The starting design was a 72-residue helical minibinder directed at a eumetazoan bis(5'-nucleosyl)-tetraphosphatase (asymmetrical). All structures and binding effects described here were inferred by computation, and none was observed experimentally.

Target sequence: MALRACGFIVFRRIAGSASPQGNIEYLLLQTSYGEHHWTPPKGHVDPGEDDLTTALRETKEEAGLGVEHLQVVDSFVQKLNYKVRGKPKEVLYWLAELRDPGTAVTLSDEHQDYRWVQLEEACSLAGYKDLQETLKAAHRHLEAQQDKP

Starting design: QSLLFKYVSEEEVNKYIKNKLKSSKYHRILYEEYMEKMRKAKSEKEKRRLYIELAADFMADNDNFMRFLEEQ

Predicted structure:
């Protein structure tokens, strides 16, 4: 049976920034255990729960950001596939904007830190190629929206 | 011994389990399944094996850590 987790690539826009990577920052959370890896918020689906509802629930639990804080980008979803303990696992990442860039992140005990980082550093912290490619795909998607007339 | 416990302590695993039980119906169901198996276990060795499996199944929710372990 496939393991299934859902989460959000959460971003915010910083007004007045002219960085080479644009004005977009991504939310990464650092685990409080093990090797203290950095990841977007995500978690396993509950029985009977659809994927977007899972992503919202896990983002509220892990980062304190609920539906009132997030604007979901409907046209983006990215699936990652790999194996965990010999079983297939699927991870879906949706894309969401933090409506107010100043909204505080409130961590659960599962995480010890968070950062808002531009794409290059987000990819460096993420570490794994498929997550890096997911972040880059999200960024390209946002650039394409920004460029539309 | 499990490769998992080379990189996390039982204290860290138990804290992780506790946190998942607060927020995840999936993990609450999984936990109860393991508790039932442990009640039926015939030896402390079997109970220990079940605990190691429970820990690994819970930590499977952490993609990056599990991928790190598989690379070791």
């Amino acid at each position: 049976m496939a393991l299934r987790a859902c989460g959000f690539i959460v971003f915010r826009r910083i007004a007045g920034s002219a960085s080479p990577q644009g004005n977009i920052e991504y939310l990464l959370l650092q685990t409080s255990y093990g090797e203290h890896h950095w990841t977007p918020p995500k978690g396993h689906v509950d029985p009977g729960e659809d994927d977007l509802t899972t992503a919202l629930r896990e983002t509220k639990e892990e980062a304190g950001l609920g539906v009132e804080h997030l604007q979901v980008v409907d046209s983006f979803v990215q699936k990652l596939n790999y194996k965990v303990r010999g079983k297939p696992k699927e991870v879906l990442y949706w894309l969401a904007e933090l409506r107010d860039p100043g909204t505080a992140v409130t961590l659960s005990d599962e995480h010890q830190d968070y950062r808002w980082v531009q794409l290059e550093e987000a990819c460096s912290l993420a570490g794994y190629k498929d997550l890096q490619e997911t972040l880059k795909a999200a960024h390209r998607h946002l650039e394409a929206q920004q460029d539309k007339p | 011994q499990s490769l998992l416990f080379k990189y996390v302590s039982e204290e860290e695993v138990n804290k992780y389990i506790k946190n998942k039980l607060k927020s995840s119906k999936y993990h609450r169901i999984l936990y109860e399944e393991y508790m039932e198996k442990m009640r039926k276990a015939k030896s402390e060795k079997e109970k220990r094996r079940l605990y190691i499996e429970l820990a690994a199944d819970f930590m499977a929710d952490n993609d990056n850590f599990m991928r790190f372990l598989e690379e070791q």

The binder's fifth helix lay across target H37, Y82 and Y128, with binder D63 paired to target K42 and K89. Its fourth helix met target R85, its third lay against target H44, D46 and P47, and its second reached target Y33 and E110. Each variant was made from, and compared with, the best design up to that point, called the parent sequence.

The first variant carried N64A. In the fifth helix, N64 had rested against target H37 and Y128 and hydrogen-bonded to the backbone of target W38. The variant scored about level with the parent sequence, which was retained. Alanine kept both ring contacts and made a backbone hydrogen bond to target Y128, suggesting that the bond to W38 was dispensable.

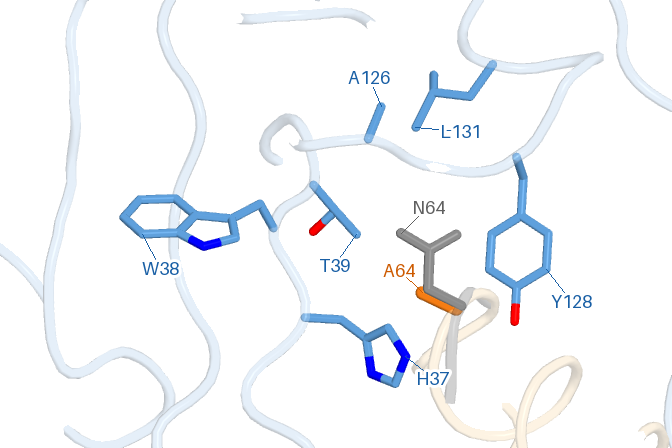
N64A beside target H37, W38, T39 and Y128, with the old side chain gray, the new one orange and target residues blue. Here and below, any dashes link polar atoms that lie close in one sampled model; the description keeps to bonds found in a majority of the models.

H27D changed a third-helix histidine that only grazed target H44. This variant was predicted to bind more weakly and was dropped. The aspartate made no more contact than the histidine, but binder D61 now lay close to target E110. Repulsion between those two acids may have contributed, although the local contacts offered no explanation.

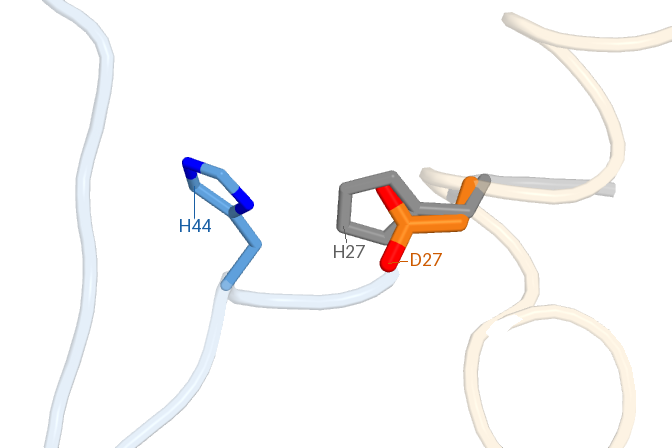
H27D with target H44.

D57M and N64D were tried together. D57, in the fourth helix, had formed a salt bridge with target R85, while N64 had sat by target H37, W38 and Y128. The pair was far inferior by the score and was discarded. Methionine found no stable partner, and D64 kept the ring contacts without the bond to W38. Losing the salt bridge was a plausible cause, but this variant could not separate the mutations.

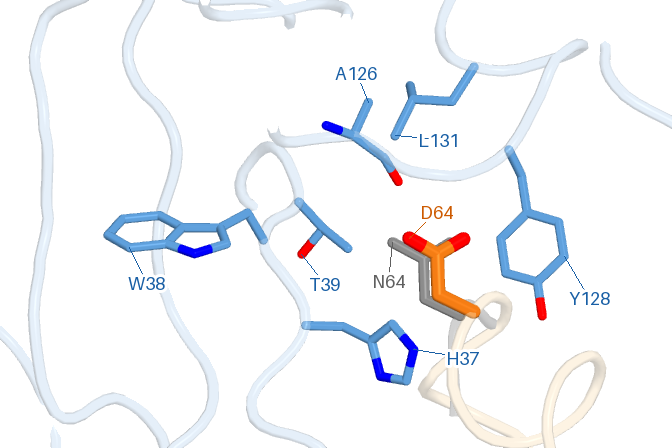
N64D among target H37, W38, T39 and Y128.

E70Y replaced a fifth-helix glutamate that brushed target K83, V84 and R85. Predicted binding was weaker, so the parent sequence stood. Tyrosine did lie against target R85, but a neutral ring may have suited this basic stretch less well than an acid.

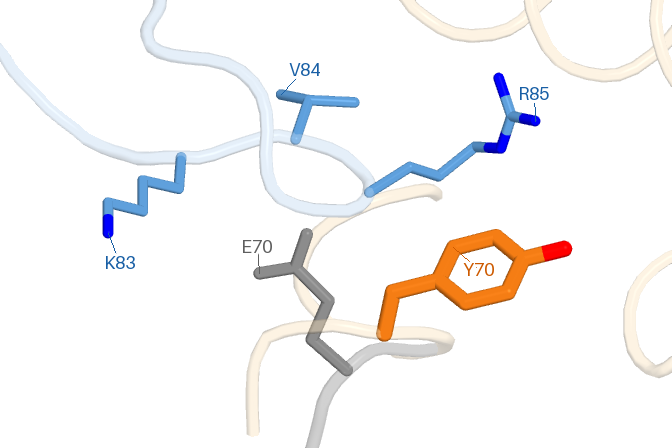
E70Y alongside target K83, V84 and R85.

The next variant combined D63F and F68H in the fifth helix. D63 had bridged target K42 and K89 and hydrogen-bonded to target Y82. F68 had lain on target E35 and H37, with a backbone hydrogen bond to target Y128. The combination was inferior by the score and was set aside. F63 touched only target G34, H68 had no lasting contact, and binder A60, D61 and N64 all lost hydrogen bonds. Two anchors had been removed at once, which probably let the binder shift.

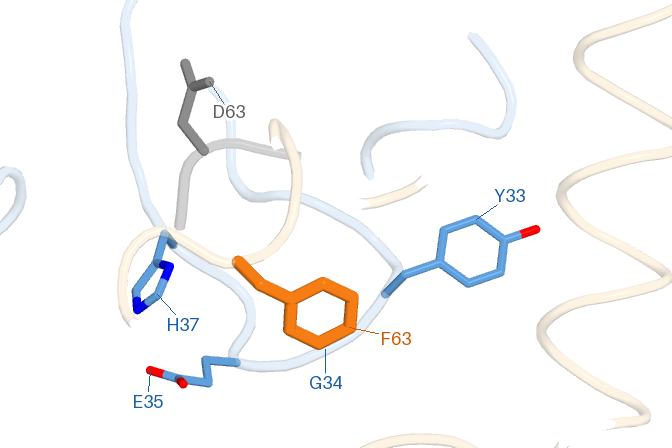
D63F near target Y33, G34, E35 and H37, with the old binder superimposed on the new pose.

D63L was paired with F65Y, changing the same lysine-bound aspartate and a fifth-helix phenylalanine that touched target G34. The model predicted weaker binding, and neither mutation was kept. Y65 still met G34, while L63 nestled against target K42, Y82 and V91 without salt bridges or a hydrogen bond. Both variants lacking D63 had fared poorly, suggesting that the lysines favored a countercharge, though neither isolated that change.

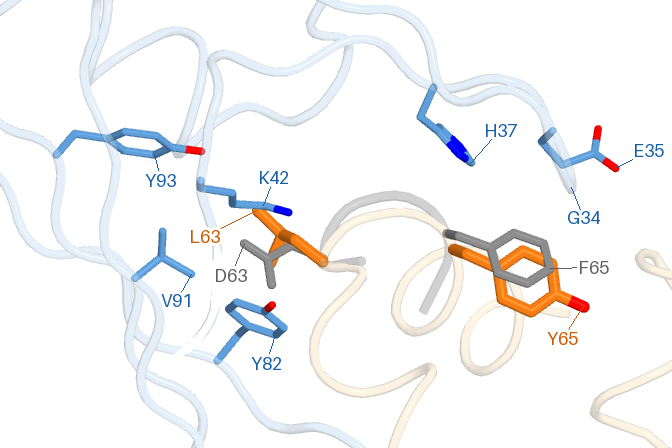
D63L and F65Y with target G34, K42, Y82 and V91.

A56H enlarged a fourth-helix alanine that touched target R85. Predicted binding was essentially unchanged, and the parent sequence stayed. Histidine met the same arginine and nothing new, so the position appeared to have room for a larger side chain.

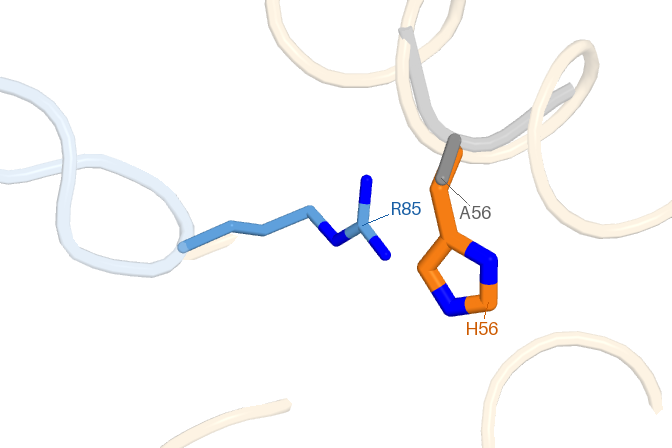
A56H next to target R85.

K20D reversed the charge of a second-helix lysine that had formed a salt bridge with target E110. The variant proved inferior by the score and was not adopted. Aspartate now sat close to that glutamate, probably turning attraction into repulsion, and a new contact between binder N19 and target E110 did not make up for it.

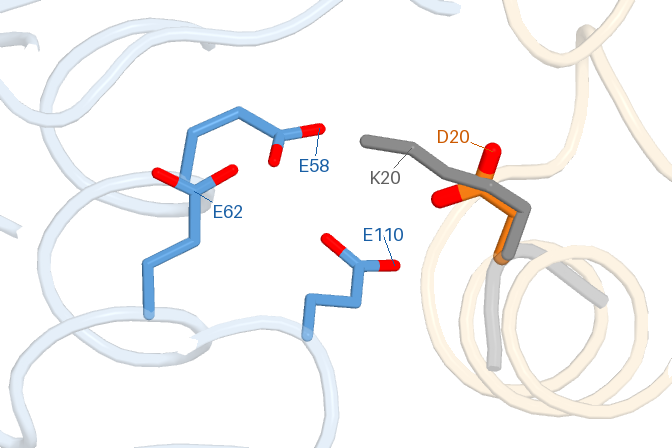
K20D with target E58, E62 and E110.

N64D was then tested alone, again replacing the asparagine that touched target H37 and Y128 and bonded to target W38. The score showed no real difference, leaving the parent sequence in place. Like alanine, aspartate kept the ring contacts and gave up the bond to W38. The large loss in the earlier double mutant therefore pointed to D57M, or to the two mutations interacting.

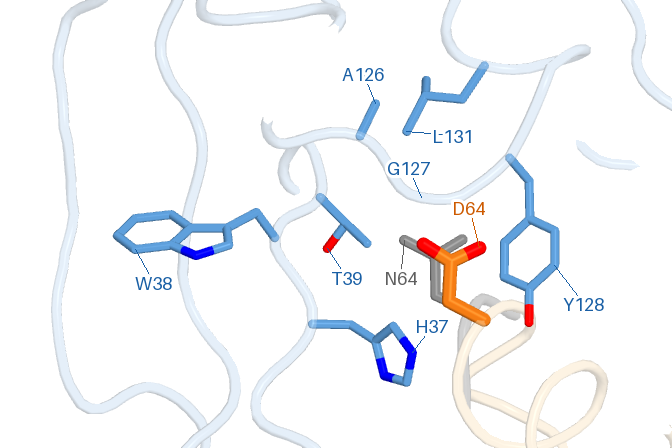
N64D on its own, with target H37, W38, T39 and Y128.

V8M and A56L came together. V8, in a loop, had scarcely reached target G34, and A56 had touched target R85. This variant was predicted to bind more tightly and became the parent sequence. Methionine extended over target Y33 and G34, leucine lay against target R85, and binder F65 picked up target E35. Added nonpolar contact probably outweighed the few contacts lost elsewhere, but neither mutation could be credited alone.

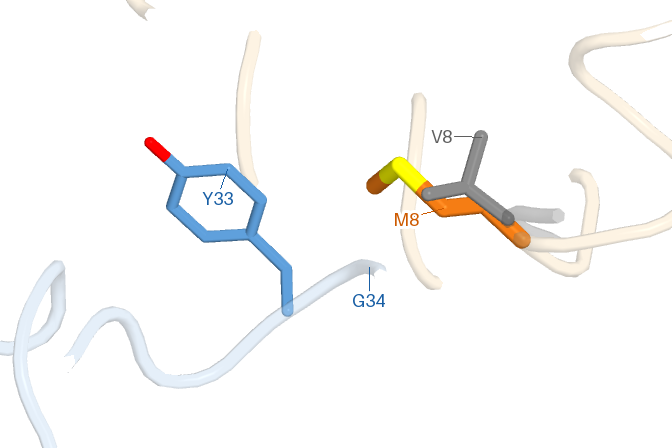
V8M by target Y33 and G34.

N64L put a branched hydrocarbon where asparagine had met target H37, W38 and Y128. It was superior by the score and was carried forward with M8 and L56. Leucine kept both ring contacts, added target T39 and made a backbone hydrogen bond to target Y128. Alanine had made that bond too, without benefit, so the gain more likely came from filling the site with a larger nonpolar group.

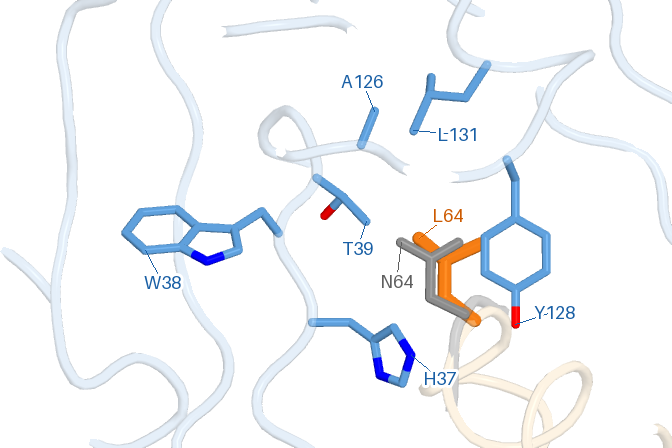
N64L among target H37, W38, T39 and Y128.

E70Y was revisited in this parent sequence, where E70 hydrogen-bonded to the backbone of target R85. This time the variant was predicted to bind far more weakly, and it was rejected. Tyrosine again leaned on R85, but the hydrogen bond was gone, as was the salt bridge from binder D63 to target K89. The glutamate apparently had more to lose now that it was engaged.

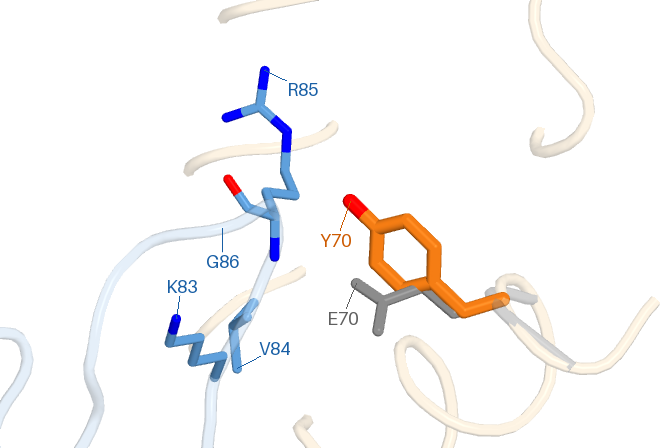
E70Y with target K83, V84, R85 and G86.

S24Y placed a large ring at a loop position where serine had only skimmed target D46. By the score it was far inferior, so serine stayed. Tyrosine touched and hydrogen-bonded to target E58, yet the distant bridge between binder D63 and target K89 disappeared. Accommodating the ring may have nudged the binder out of position.

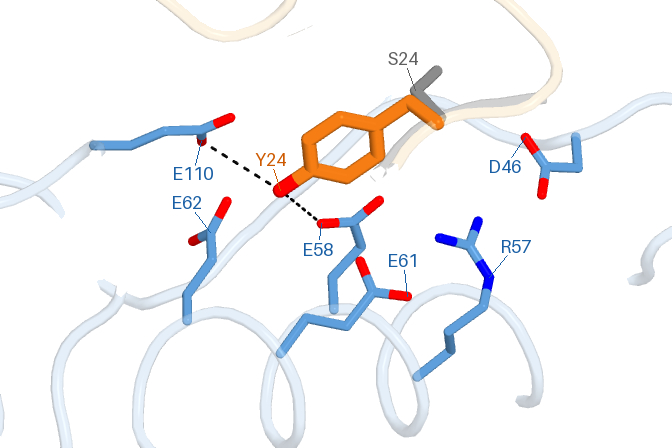
S24Y near target D46, R57, E58 and E61.

N62H was combined with R67L. N62, in the loop before the fifth helix, had only light contact with target T31 and Y33. R67 had lain on target Y82 and Y128 and formed a salt bridge with target D130. Predicted binding was much weaker, and both mutations were dropped. H62 settled against T31, and L67 kept both tyrosines but could not pair with D130. That missing charge pair was the likeliest cause, although the histidine could also have contributed.

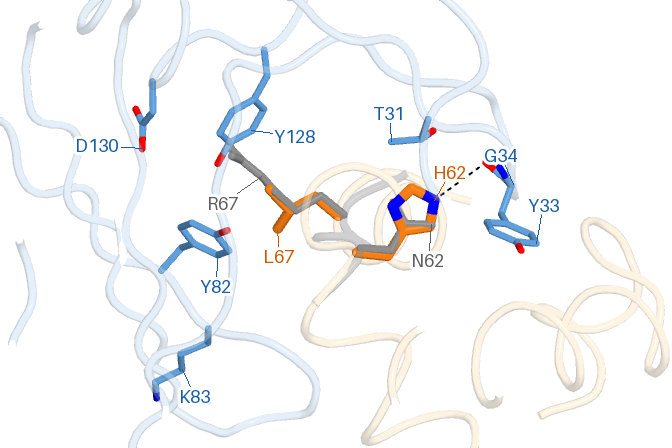
N62H and R67L with target T31, Y33, Y82, Y128 and D130.

M8Y exchanged the methionine covering target Y33 and G34 for an aromatic residue. The variant came out far inferior by the score, and methionine was retained. Tyrosine kept both contacts and hydrogen-bonded to the backbone of G34, but binder F65 lost target E35 and binder D63 lost its bridge to target K89. A rigid ring perhaps displaced the fifth helix where a flexible chain could adapt.

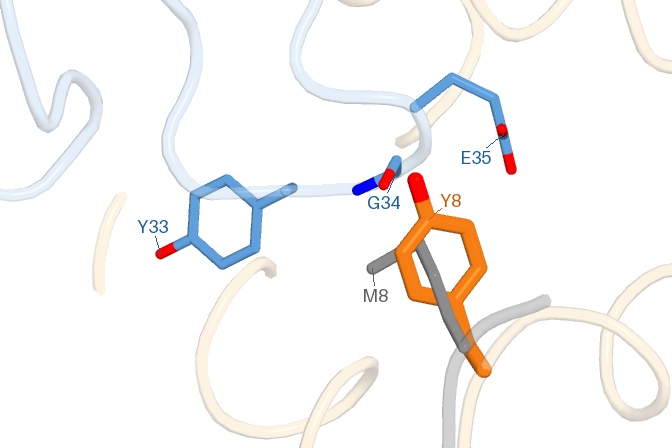
M8Y against target Y33, G34 and E35.

F68W enlarged the fifth-helix ring that lay on target E35 and H37, at a position whose backbone bonded to target Y128. It was predicted to bind more tightly and became the parent sequence. Tryptophan preserved all those contacts, and binder N62 gained a hydrogen bond to the backbone of target Y33. The broader ring probably covered the same patch more fully.

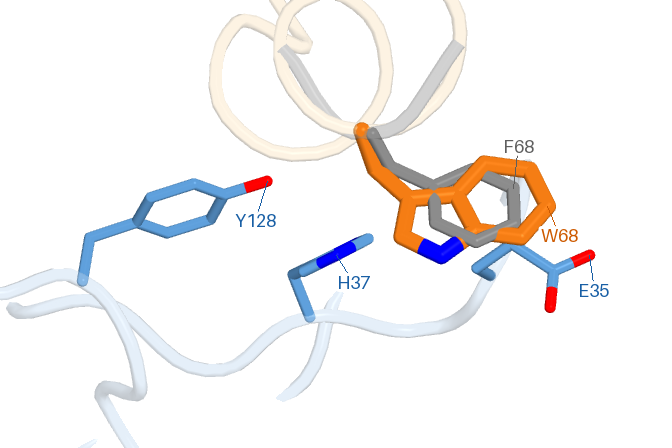
F68W with target E35, H37 and Y128.

The best design overall thus carried V8M, A56L, N64L and F68W. It was far superior to the starting design by the score, and its interface was modelled with confidence.

Final design: QSLLFKYMSEEEVNKYIKNKLKSSKYHRILYEEYMEKMRKAKSEKEKRRLYIELALDFMADNDLFMRWLEEQ

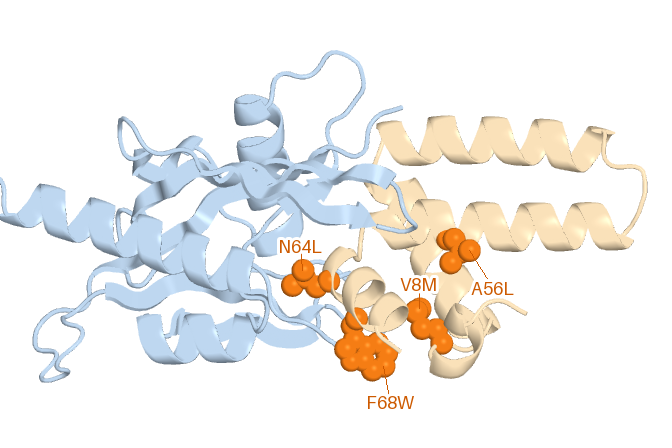
The final complex, with the target pale blue, the binder pale orange and the side chains that differ from the start shown as orange spheres.

The predictions favored a binder that filled the patch around target H37, T39 and Y128 with nonpolar bulk, using leucine at position 64 and tryptophan at 68. They also favored methionine at 8, over target Y33 and G34, together with leucine at 56, against target R85.

Around those contacts, the models preferred complementary polar groups: binder D63 for target K42 and K89, binder D57 and E70 for target R85, binder R67 for target D130, and binder K20 for target E110. Only positions 20 and 70 were tested singly, so the case for the others was less direct. The changes to avoid were an acid at 20 or 27, hydrophobic replacements for those charged residues, and tyrosine at 8, 24 or 70. Each of those tyrosines made a local contact, yet in the later parent sequence each came with loss of the bridge from binder D63 to target K89 and much weaker predicted binding.